User: The target is the PRC barrel domain of ribosome maturation factor RimM from Synechococcus sp.

Target sequence: DGEFHVRDLQGLSVRLDTESDPIGVVVDLHHGGNDLLEIELKADGRRCLVPFVDAIVPQVELEEGWLLITPPKGL

Starting nanobody, numbered sequentially along its chain: EVQLVESGGGLVQPGGSLRLSCAASGFENFYVLVIGWVRRAPGKGEELVAYLLTFNGDTWYADSVKGRFTISADISKNTAYLQMNSLRVEDTAVYYCARWAISIEEGLLGDYWGQGTLVTVSS

The predicted pose of the binder on its target:
């Protein structure tokens, strides 16, 4: 199932690949036509918006406490 | 080097229209996720006005501008637009274009902003 509530996502670490340290943490989920993750970056505390769709966030690991952002090839 | 440059701001009467442009350069090795327009009015702080999702073209608008403003992008020109119709005094602000993107070379997620363009709506 692809449905997540904001409470399930808040606090998850954000990775850009499975082998590297997280680059930030999910702080909010914004609803609209598509859901957007709001991510606070570890390096400088800035907030970024990332579309919460399988093509951009292919893996969400609730039990391990992280999600992966990886843009599809060829974009 | 990444650069976003806004243009098209100015003085306009209530009920008028303006088209803002945001020319982008330096994003050849980025995956741009969201293109947006943010405004800062005196004493009101920052307001996300509109965004466009690059992966499917979907748009979103703040309630304060819905039905009056339209965001669009011309990928071939690396340019985003904000068409602003039926302008009101309350729309007076500095308008910034923004991009939220992943640097492919560095593997970093970041936010990127232009210098801003002033829109003044006054009779």
């Amino acid at each position: 199932d692809g449905e997540f509530h904001v409470r399930d996502l808040q606090g998850l670490s954000v990775r850009l690949d499975t082998e590297s340290d997280p680059i930030g943490v999910v702080v909010d989920l914004h609803h609209g036509g598509n859901d957007l993750l709001e991510i606070e970056l570890k390096a400088d505390g800035r907030r970024c918006l990332v579309p919460f769709v399988d093509a951009i966030v292919p893996q969400v690991e609730l039990e391990e406490g992280w999600l992966l952002i990886t843009p599809p090839k060829g974009l | 080097e990444v650069q976003l440059v806004e243009s098209g701001g100015g003085l306009v009467q209530p009920g008028g229209s303006l088209r803002l442009s945001c020319a982008a350069s330096g994003f050849e090795n980025f995956y741009v996720l969201v293109i947006g327009w943010v405004r800062r009015a005196p004493g009101k702080g920052e307001e996300l006005v509109a965004y466009l999702l690059t992966f499917n073209g979907d748009t979103w608008y703040a309630d304060s501008v819905k039905g009056r403003f339209t965001i669009s992008a011309d990928i071939s020109k690396n340019t985003a637009y904000l068409q602003m119709n039926s302008l009101r005094v309350e729309d007076t602000a500095v308008y910034y274009c923004a991009r939220w993107a992943i640097s492919i070379e560095e593997g970093l997620l970041g936010d990127y902003w232009g210098q801003g363009t002033l829109v003044t709506v006054s009779s």

All structures and binding outcomes here are computed predictions, not assay measurements.

Would the nanobody's Phe55→Leu variant be a stronger or a weaker candidate for binding?

Expert: Weaker, the prediction suggests. Phe55 in CDR2 rests against target Pro51 and Val53, and with leucine the complex cannot be placed reliably. That nonpolar patch may need the broad ring. The starting nanobody stays as the working design.

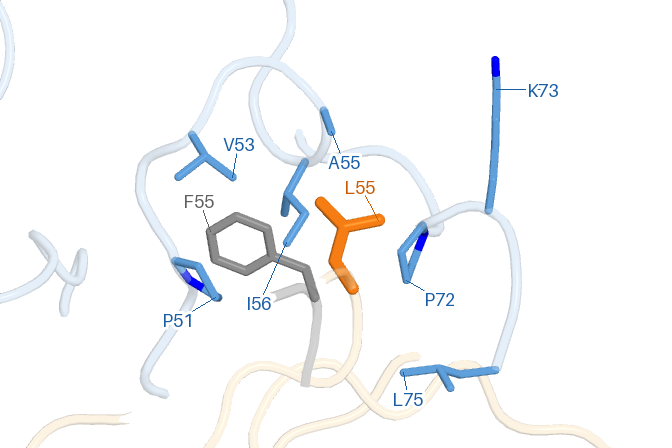
Phe55→Leu, with the old side chain gray, the new one orange and target residues, including Pro51 and Val53, blue. In every panel, a dashed line is a polar contact in that particular model; the description keeps to bonds found in a majority of the models.

User: Would swapping the working design for the Leu33→Met variant improve our hit?

Expert: No, it's predicted to be a lateral change. This CDR1 residue keeps target Val50 and Ile56 and adds Pro51. Binder Tyr31 and Ile102 also gain contacts, without evident benefit, so leucine stays.

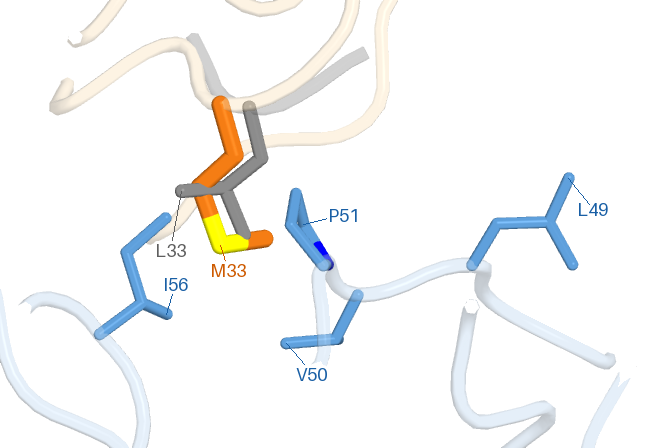
Leu33→Met beside target Val50, Pro51 and Ile56.

User: Is Leu108→Glu expected to enhance or reduce affinity?

Expert: It is expected to enhance it, and is carried forward. Either side chain at this CDR3 position only grazes target Leu16, so contacts don't explain the gain. A charged group may suit a largely exposed site better than a greasy one.

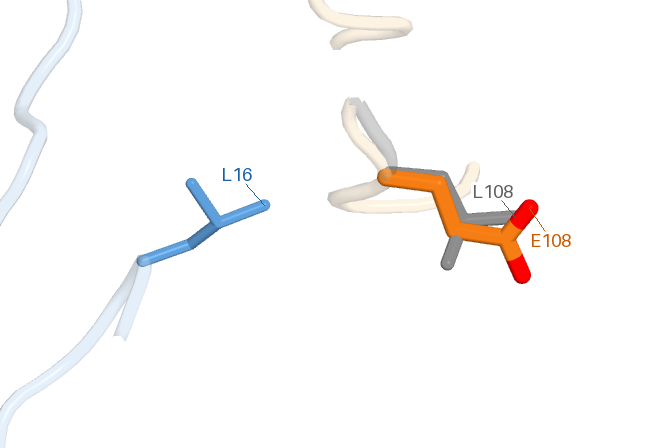
Leu108→Glu beside target Leu16.

User: So if I introduce Asp58→Gly, does binding go down?

Expert: No, predicted binding holds steady. Asp58 in CDR2 hydrogen-bonds to target Asn34, while glycine makes no lasting contact. The bond seems to contribute little, perhaps because water can replace it. Aspartate stays.

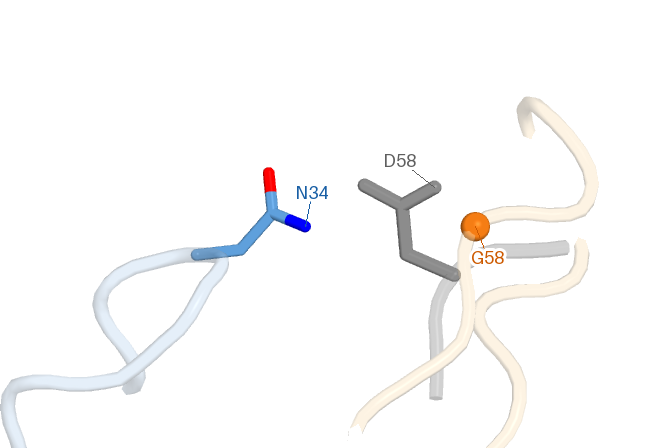
Asp58→Gly beside target Asn34.

User: Would Tyr51→Asn + Leu109→Ile make a stronger or a weaker candidate?

Expert: Weaker, as modelled, so neither is kept. In CDR2, Tyr51 lies against target Leu36, which asparagine only brushes. In CDR3, Leu109 nestles among target Ile23, Ile39, Leu41, Cys48 and Val50; isoleucine reaches Leu16 but loses Ile39, Leu41 and Val50. Binder Asp58 also loses its hydrogen bond. Poorer nonpolar packing at either substituted site could be responsible.

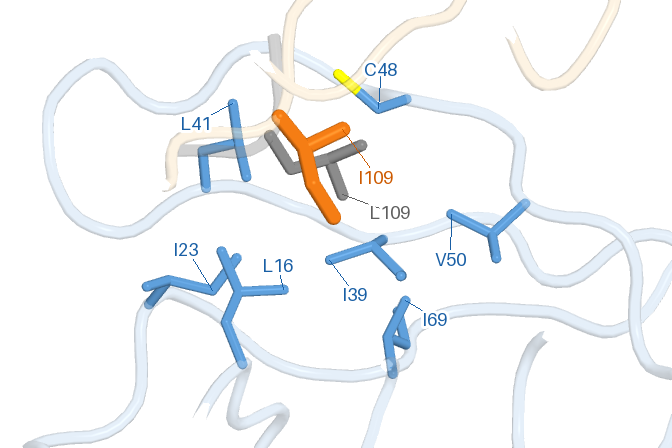
Leu109→Ile among target Leu16, Ile23, Ile39, Leu41, Cys48 and Val50.

User: Would moving to Tyr31→Ser + Tyr51→Met improve our hit?

Expert: No, a large setback is predicted, and both tyrosines stay. In the working design, Tyr31 in CDR1 meets target Leu75, and binder Tyr51 meets target Leu36. The variant has no dependable binding geometry. Losing aromatic surface is a plausible cause, though the two effects can't be separated.

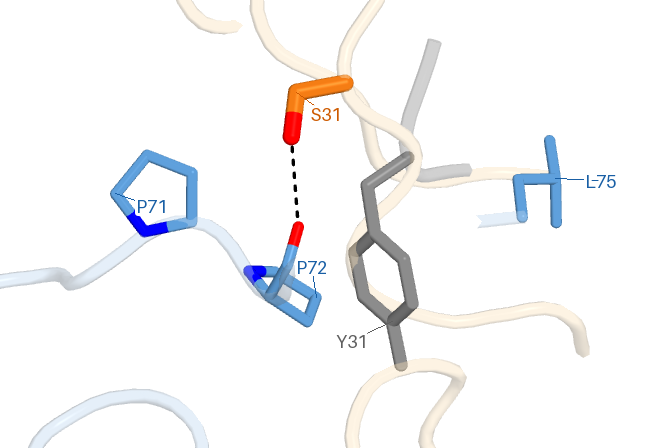
Tyr31→Ser beside target Pro71, Pro72 and Leu75.

User: Is Trp100→Tyr + Gly107→Arg expected to be affinity-enhancing or affinity-reducing?

Expert: Expected to be enhancing, and both CDR3 substitutions join the working design. Tyrosine preserves tryptophan's packing against target Cys48 and Leu49. Where glycine only skims target Leu16, arginine forms a salt bridge with target Asp17. That charge pair is an attractive explanation, but neither substitution is tested alone.

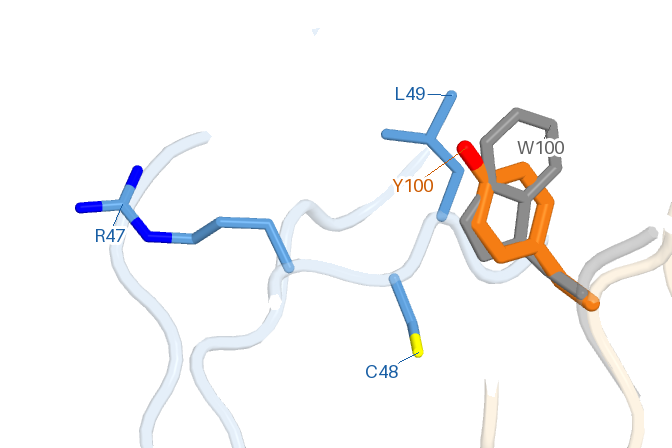
Trp100→Tyr beside target Arg47, Cys48 and Leu49.

User: If I introduce Gly110→Leu, does binding go down?

Expert: Yes, predicted binding drops, so glycine stays. This CDR3 glycine lightly touches target Leu41 and Cys48, and leucine grazes only the latter, which binder Asp111 now contacts too. These shifts hardly explain the loss; the loop may need glycine's backbone freedom.

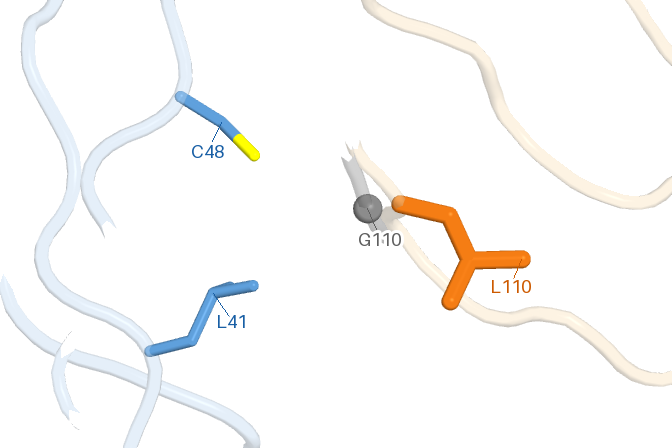
Gly110→Leu beside target Leu41 and Cys48.

User: Would Tyr51→Leu + Phe55→Thr be a stronger or a weaker candidate?

Expert: Much weaker by prediction, and it is set aside. Leucine still meets target Leu36, but threonine holds only Ile56 of the target Pro51, Val53 and Ile56 patch under phenylalanine. Despite new contacts nearby, binder Leu109 also loses target Ile39. Uncovering the patch may matter, as Phe55→Leu suggests, though either substitution could contribute.

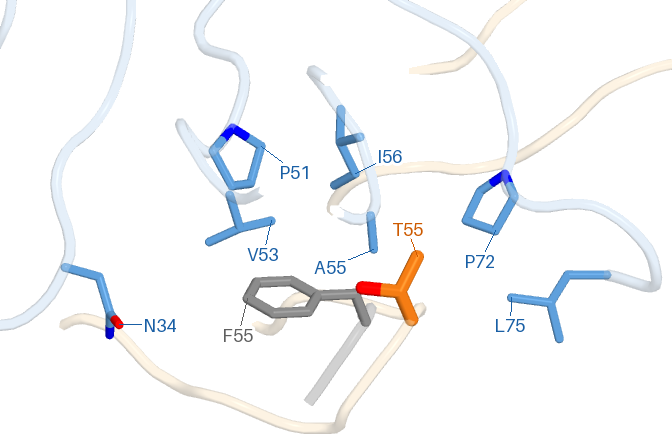
Phe55→Thr beside target Pro51, Val53 and Ile56.

User: Would swapping in Tyr31→Lys + Asp58→Leu improve our hit?

Expert: No, it's a large predicted setback, and neither is kept. Lysine retains target Pro71 and Leu75 but loses Pro72, leucine gives up the hydrogen bond to target Asn34, and binder Leu109 loses target Ile39. Aromatic rings stack well on prolines, so losing tyrosine may hurt, but the new leucine could carry its own cost.

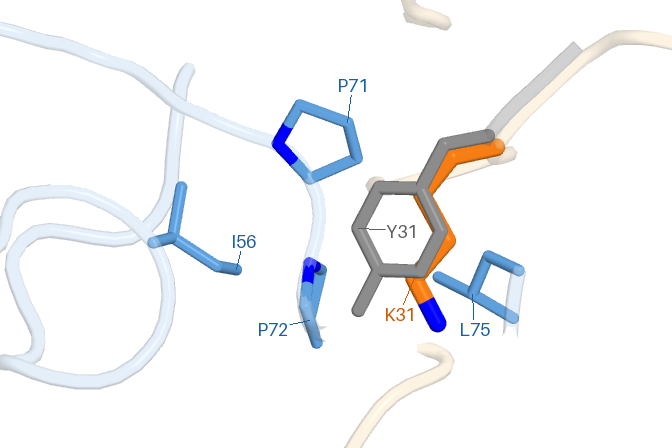
Tyr31→Lys beside target Pro71, Pro72 and Leu75.

User: Is Ser103→Asp expected to raise or lower affinity?

Expert: It is expected to raise it, and enters the working design. Neither residue at this CDR3 position contacts the target consistently, so the cause is unclear. An effect on loop shape or overall charge is possible.

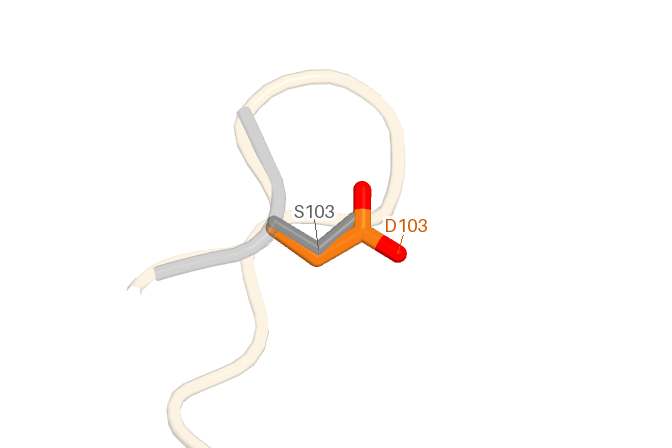
Ser103→Asp, with no target residue close enough to draw.

User: So if I introduce Leu53→Ser, does binding go down?

Expert: Yes, it drops in the prediction, and leucine stays. Leu53 in CDR2 sits against target Asn34 and Leu36, whereas the small, polar serine just brushes target Pro51. Binder Phe55 also shifts from target Pro51 and Val53 to Ala55 and Pro72, suggesting that leucine helps position the ring.

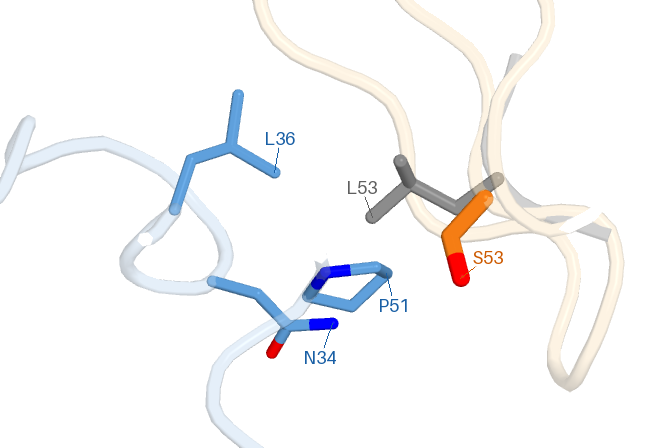
Leu53→Ser beside target Asn34, Leu36 and Pro51.

User: Would Ile102→Val + Gly110→Met make a stronger or a weaker candidate?

Expert: Far weaker, as computed, so both are dropped. In CDR3, the shorter valine keeps target Pro71 but loses Thr70. Methionine only grazes target Cys48, losing glycine's light touch on target Leu41, and binder Leu53 leaves target Leu36. Bulk replacing glycine may again be costly, but valine's share is unknown.

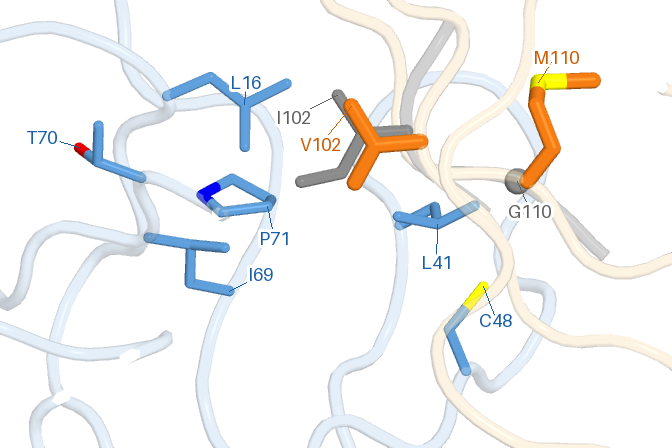
Ile102→Val + Gly110→Met with target Leu41, Cys48, Thr70 and Pro71.

User: Would the Val34→Gly variant improve on the working design?

Expert: No, it's modelled as a lateral move, and valine stays. This CDR1 position loses target Pro51, as do binder Leu33 and Phe55. Meanwhile binder Leu48 and Tyr51 pick up target Leu49, with the tyrosine hydrogen-bonding to its backbone. That rearrangement may compensate.

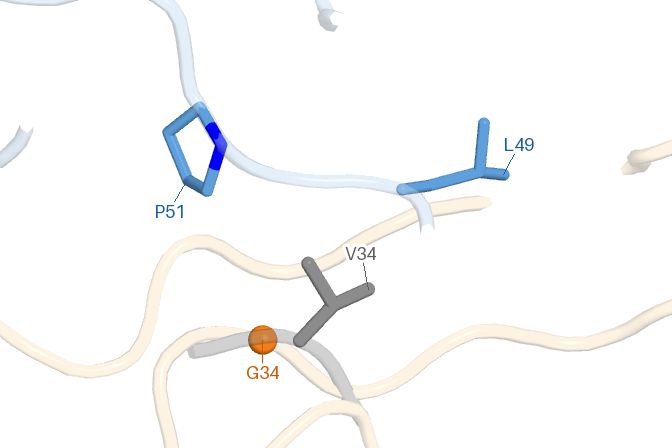
Val34→Gly beside target Leu49 and Pro51.

User: On the current working design, is Asp58→Gly expected to enhance or reduce affinity?

Expert: It is expected to do neither. The hydrogen bond to target Asn34 again disappears with nothing in its place, reinforcing the idea that it is dispensable. The working design is unchanged.

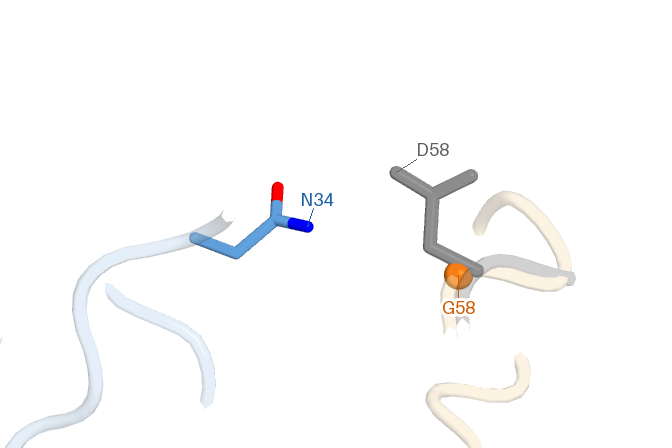
Asp58→Gly next to target Asn34.

User: If I introduce Ala101→Val + Glu106→Arg, does binding go down?

Expert: No, computed binding holds steady, and the pair is not adopted. Neither CDR3 position has a stable target contact before or after, which may be why even a charge reversal is tolerated. Elsewhere contacts are traded: binder Leu109, for example, gains target Leu16 and loses target Val50.

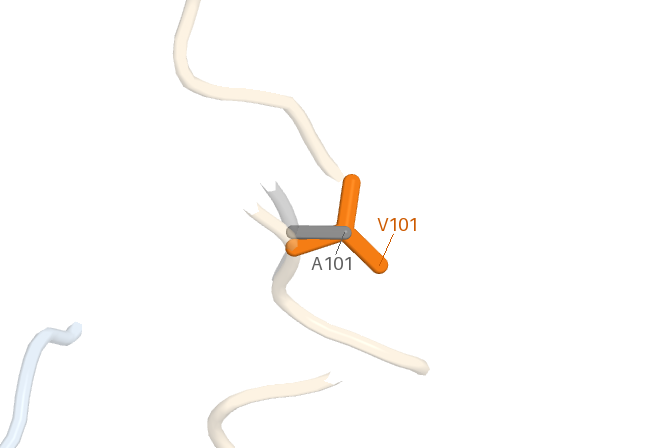
Ala101→Val, with no target residue near enough to show.

User: Would Leu109→Trp be a stronger or a weaker candidate?

Expert: Much weaker, the prediction indicates, so leucine stays. It fits among target Ile23, Ile39, Leu41, Cys48 and Val50, while tryptophan yields no trustworthy arrangement of the complex. The double ring is probably too large for this hydrophobic pocket.

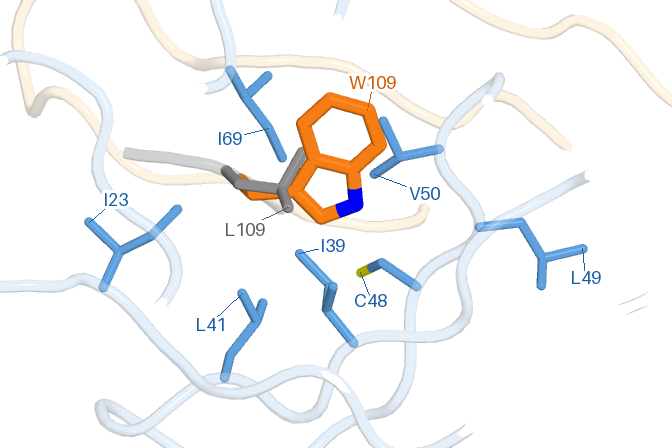
Leu109→Trp among target Ile23, Ile39, Leu41, Cys48 and Val50.

User: Would switching to Tyr51→Val + Leu53→Thr improve our hit?

Expert: No, a setback is predicted, and neither is kept. Valine maintains the contact with target Leu36, but threonine leaves target Asn34 and Leu36 for Pro51, which binder Phe55 loses. This resembles Leu53→Ser, although the missing tyrosine may also count.

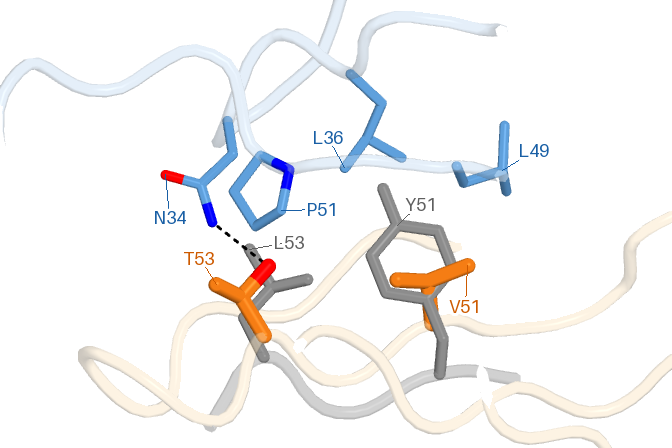
Tyr51→Val + Leu53→Thr with target Asn34, Leu36, Leu49 and Pro51.

User: Is Phe55→Asp expected to be affinity-enhancing or affinity-reducing?

Expert: Expected to be sharply reducing, so phenylalanine stays. Its packing against target Pro51 and Val53 gives way to glancing contacts with target Ala55, Pro72 and Lys73. Binder Leu53, Asp58 and Asp111 lose contacts too. A carboxylate, which favors water, is probably a poor match for this nonpolar patch.

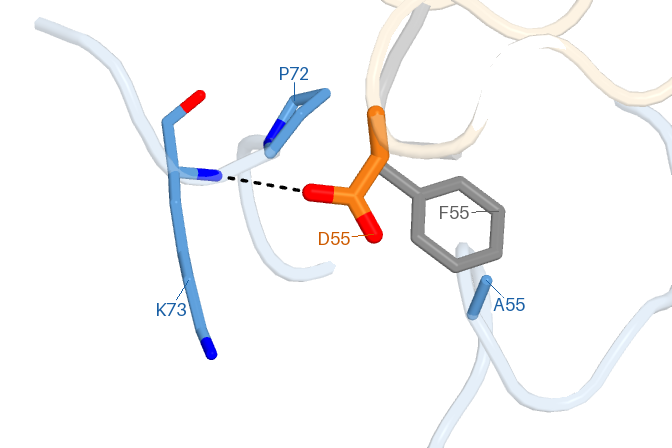
Phe55→Asp, with the old binder laid onto the new pose, near target Ala55, Pro72 and Lys73.

User: Which design comes out best, and what does this target want?

Expert: The best carries Trp100→Tyr + Ser103→Asp + Gly107→Arg + Leu108→Glu. It is predicted to bind far better than the starting nanobody, with a confidently modelled interface.

Final sequence: EVQLVESGGGLVQPGGSLRLSCAASGFENFYVLVIGWVRRAPGKGEELVAYLLTFNGDTWYADSVKGRFTISADISKNTAYLQMNSLRVEDTAVYYCARYAIDIEERELGDYWGQGTLVTVSS

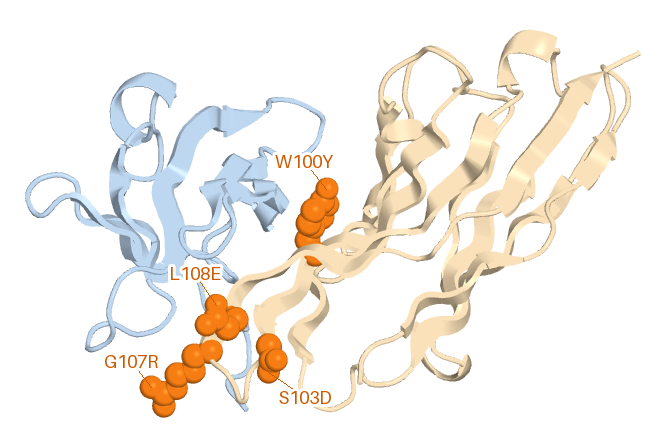
The final complex, with the target pale blue, the binder pale orange and side chains that differ from the start as orange spheres.

The predictions favor preserving a closely fitted nonpolar interface. Binder Leu109 suits the pocket around target Ile23, Ile39 and Val50. Binder Phe55 supplies a ring for target Pro51 and Val53, and binder Leu53 a hydrophobic side chain beside target Leu36. Binder Tyr31 and Ile102 near target Pro71, and binder Tyr51 on target Leu36, also look worth keeping, though that evidence comes from paired substitutions.

The predicted gains all lie in CDR3: acidic residues at 103 and 108, which make little or no contact, and Tyr100 together with Arg107, which pairs with target Asp17. Binder Asp111 has a salt bridge to target Arg46, but its importance is untested, while binder Val34 and Asp58 each seem dispensable.

In the binder, the predictions disfavor an oversized residue at 109, a nonaromatic one at 55, a small polar one at 53, and bulk in place of Gly110.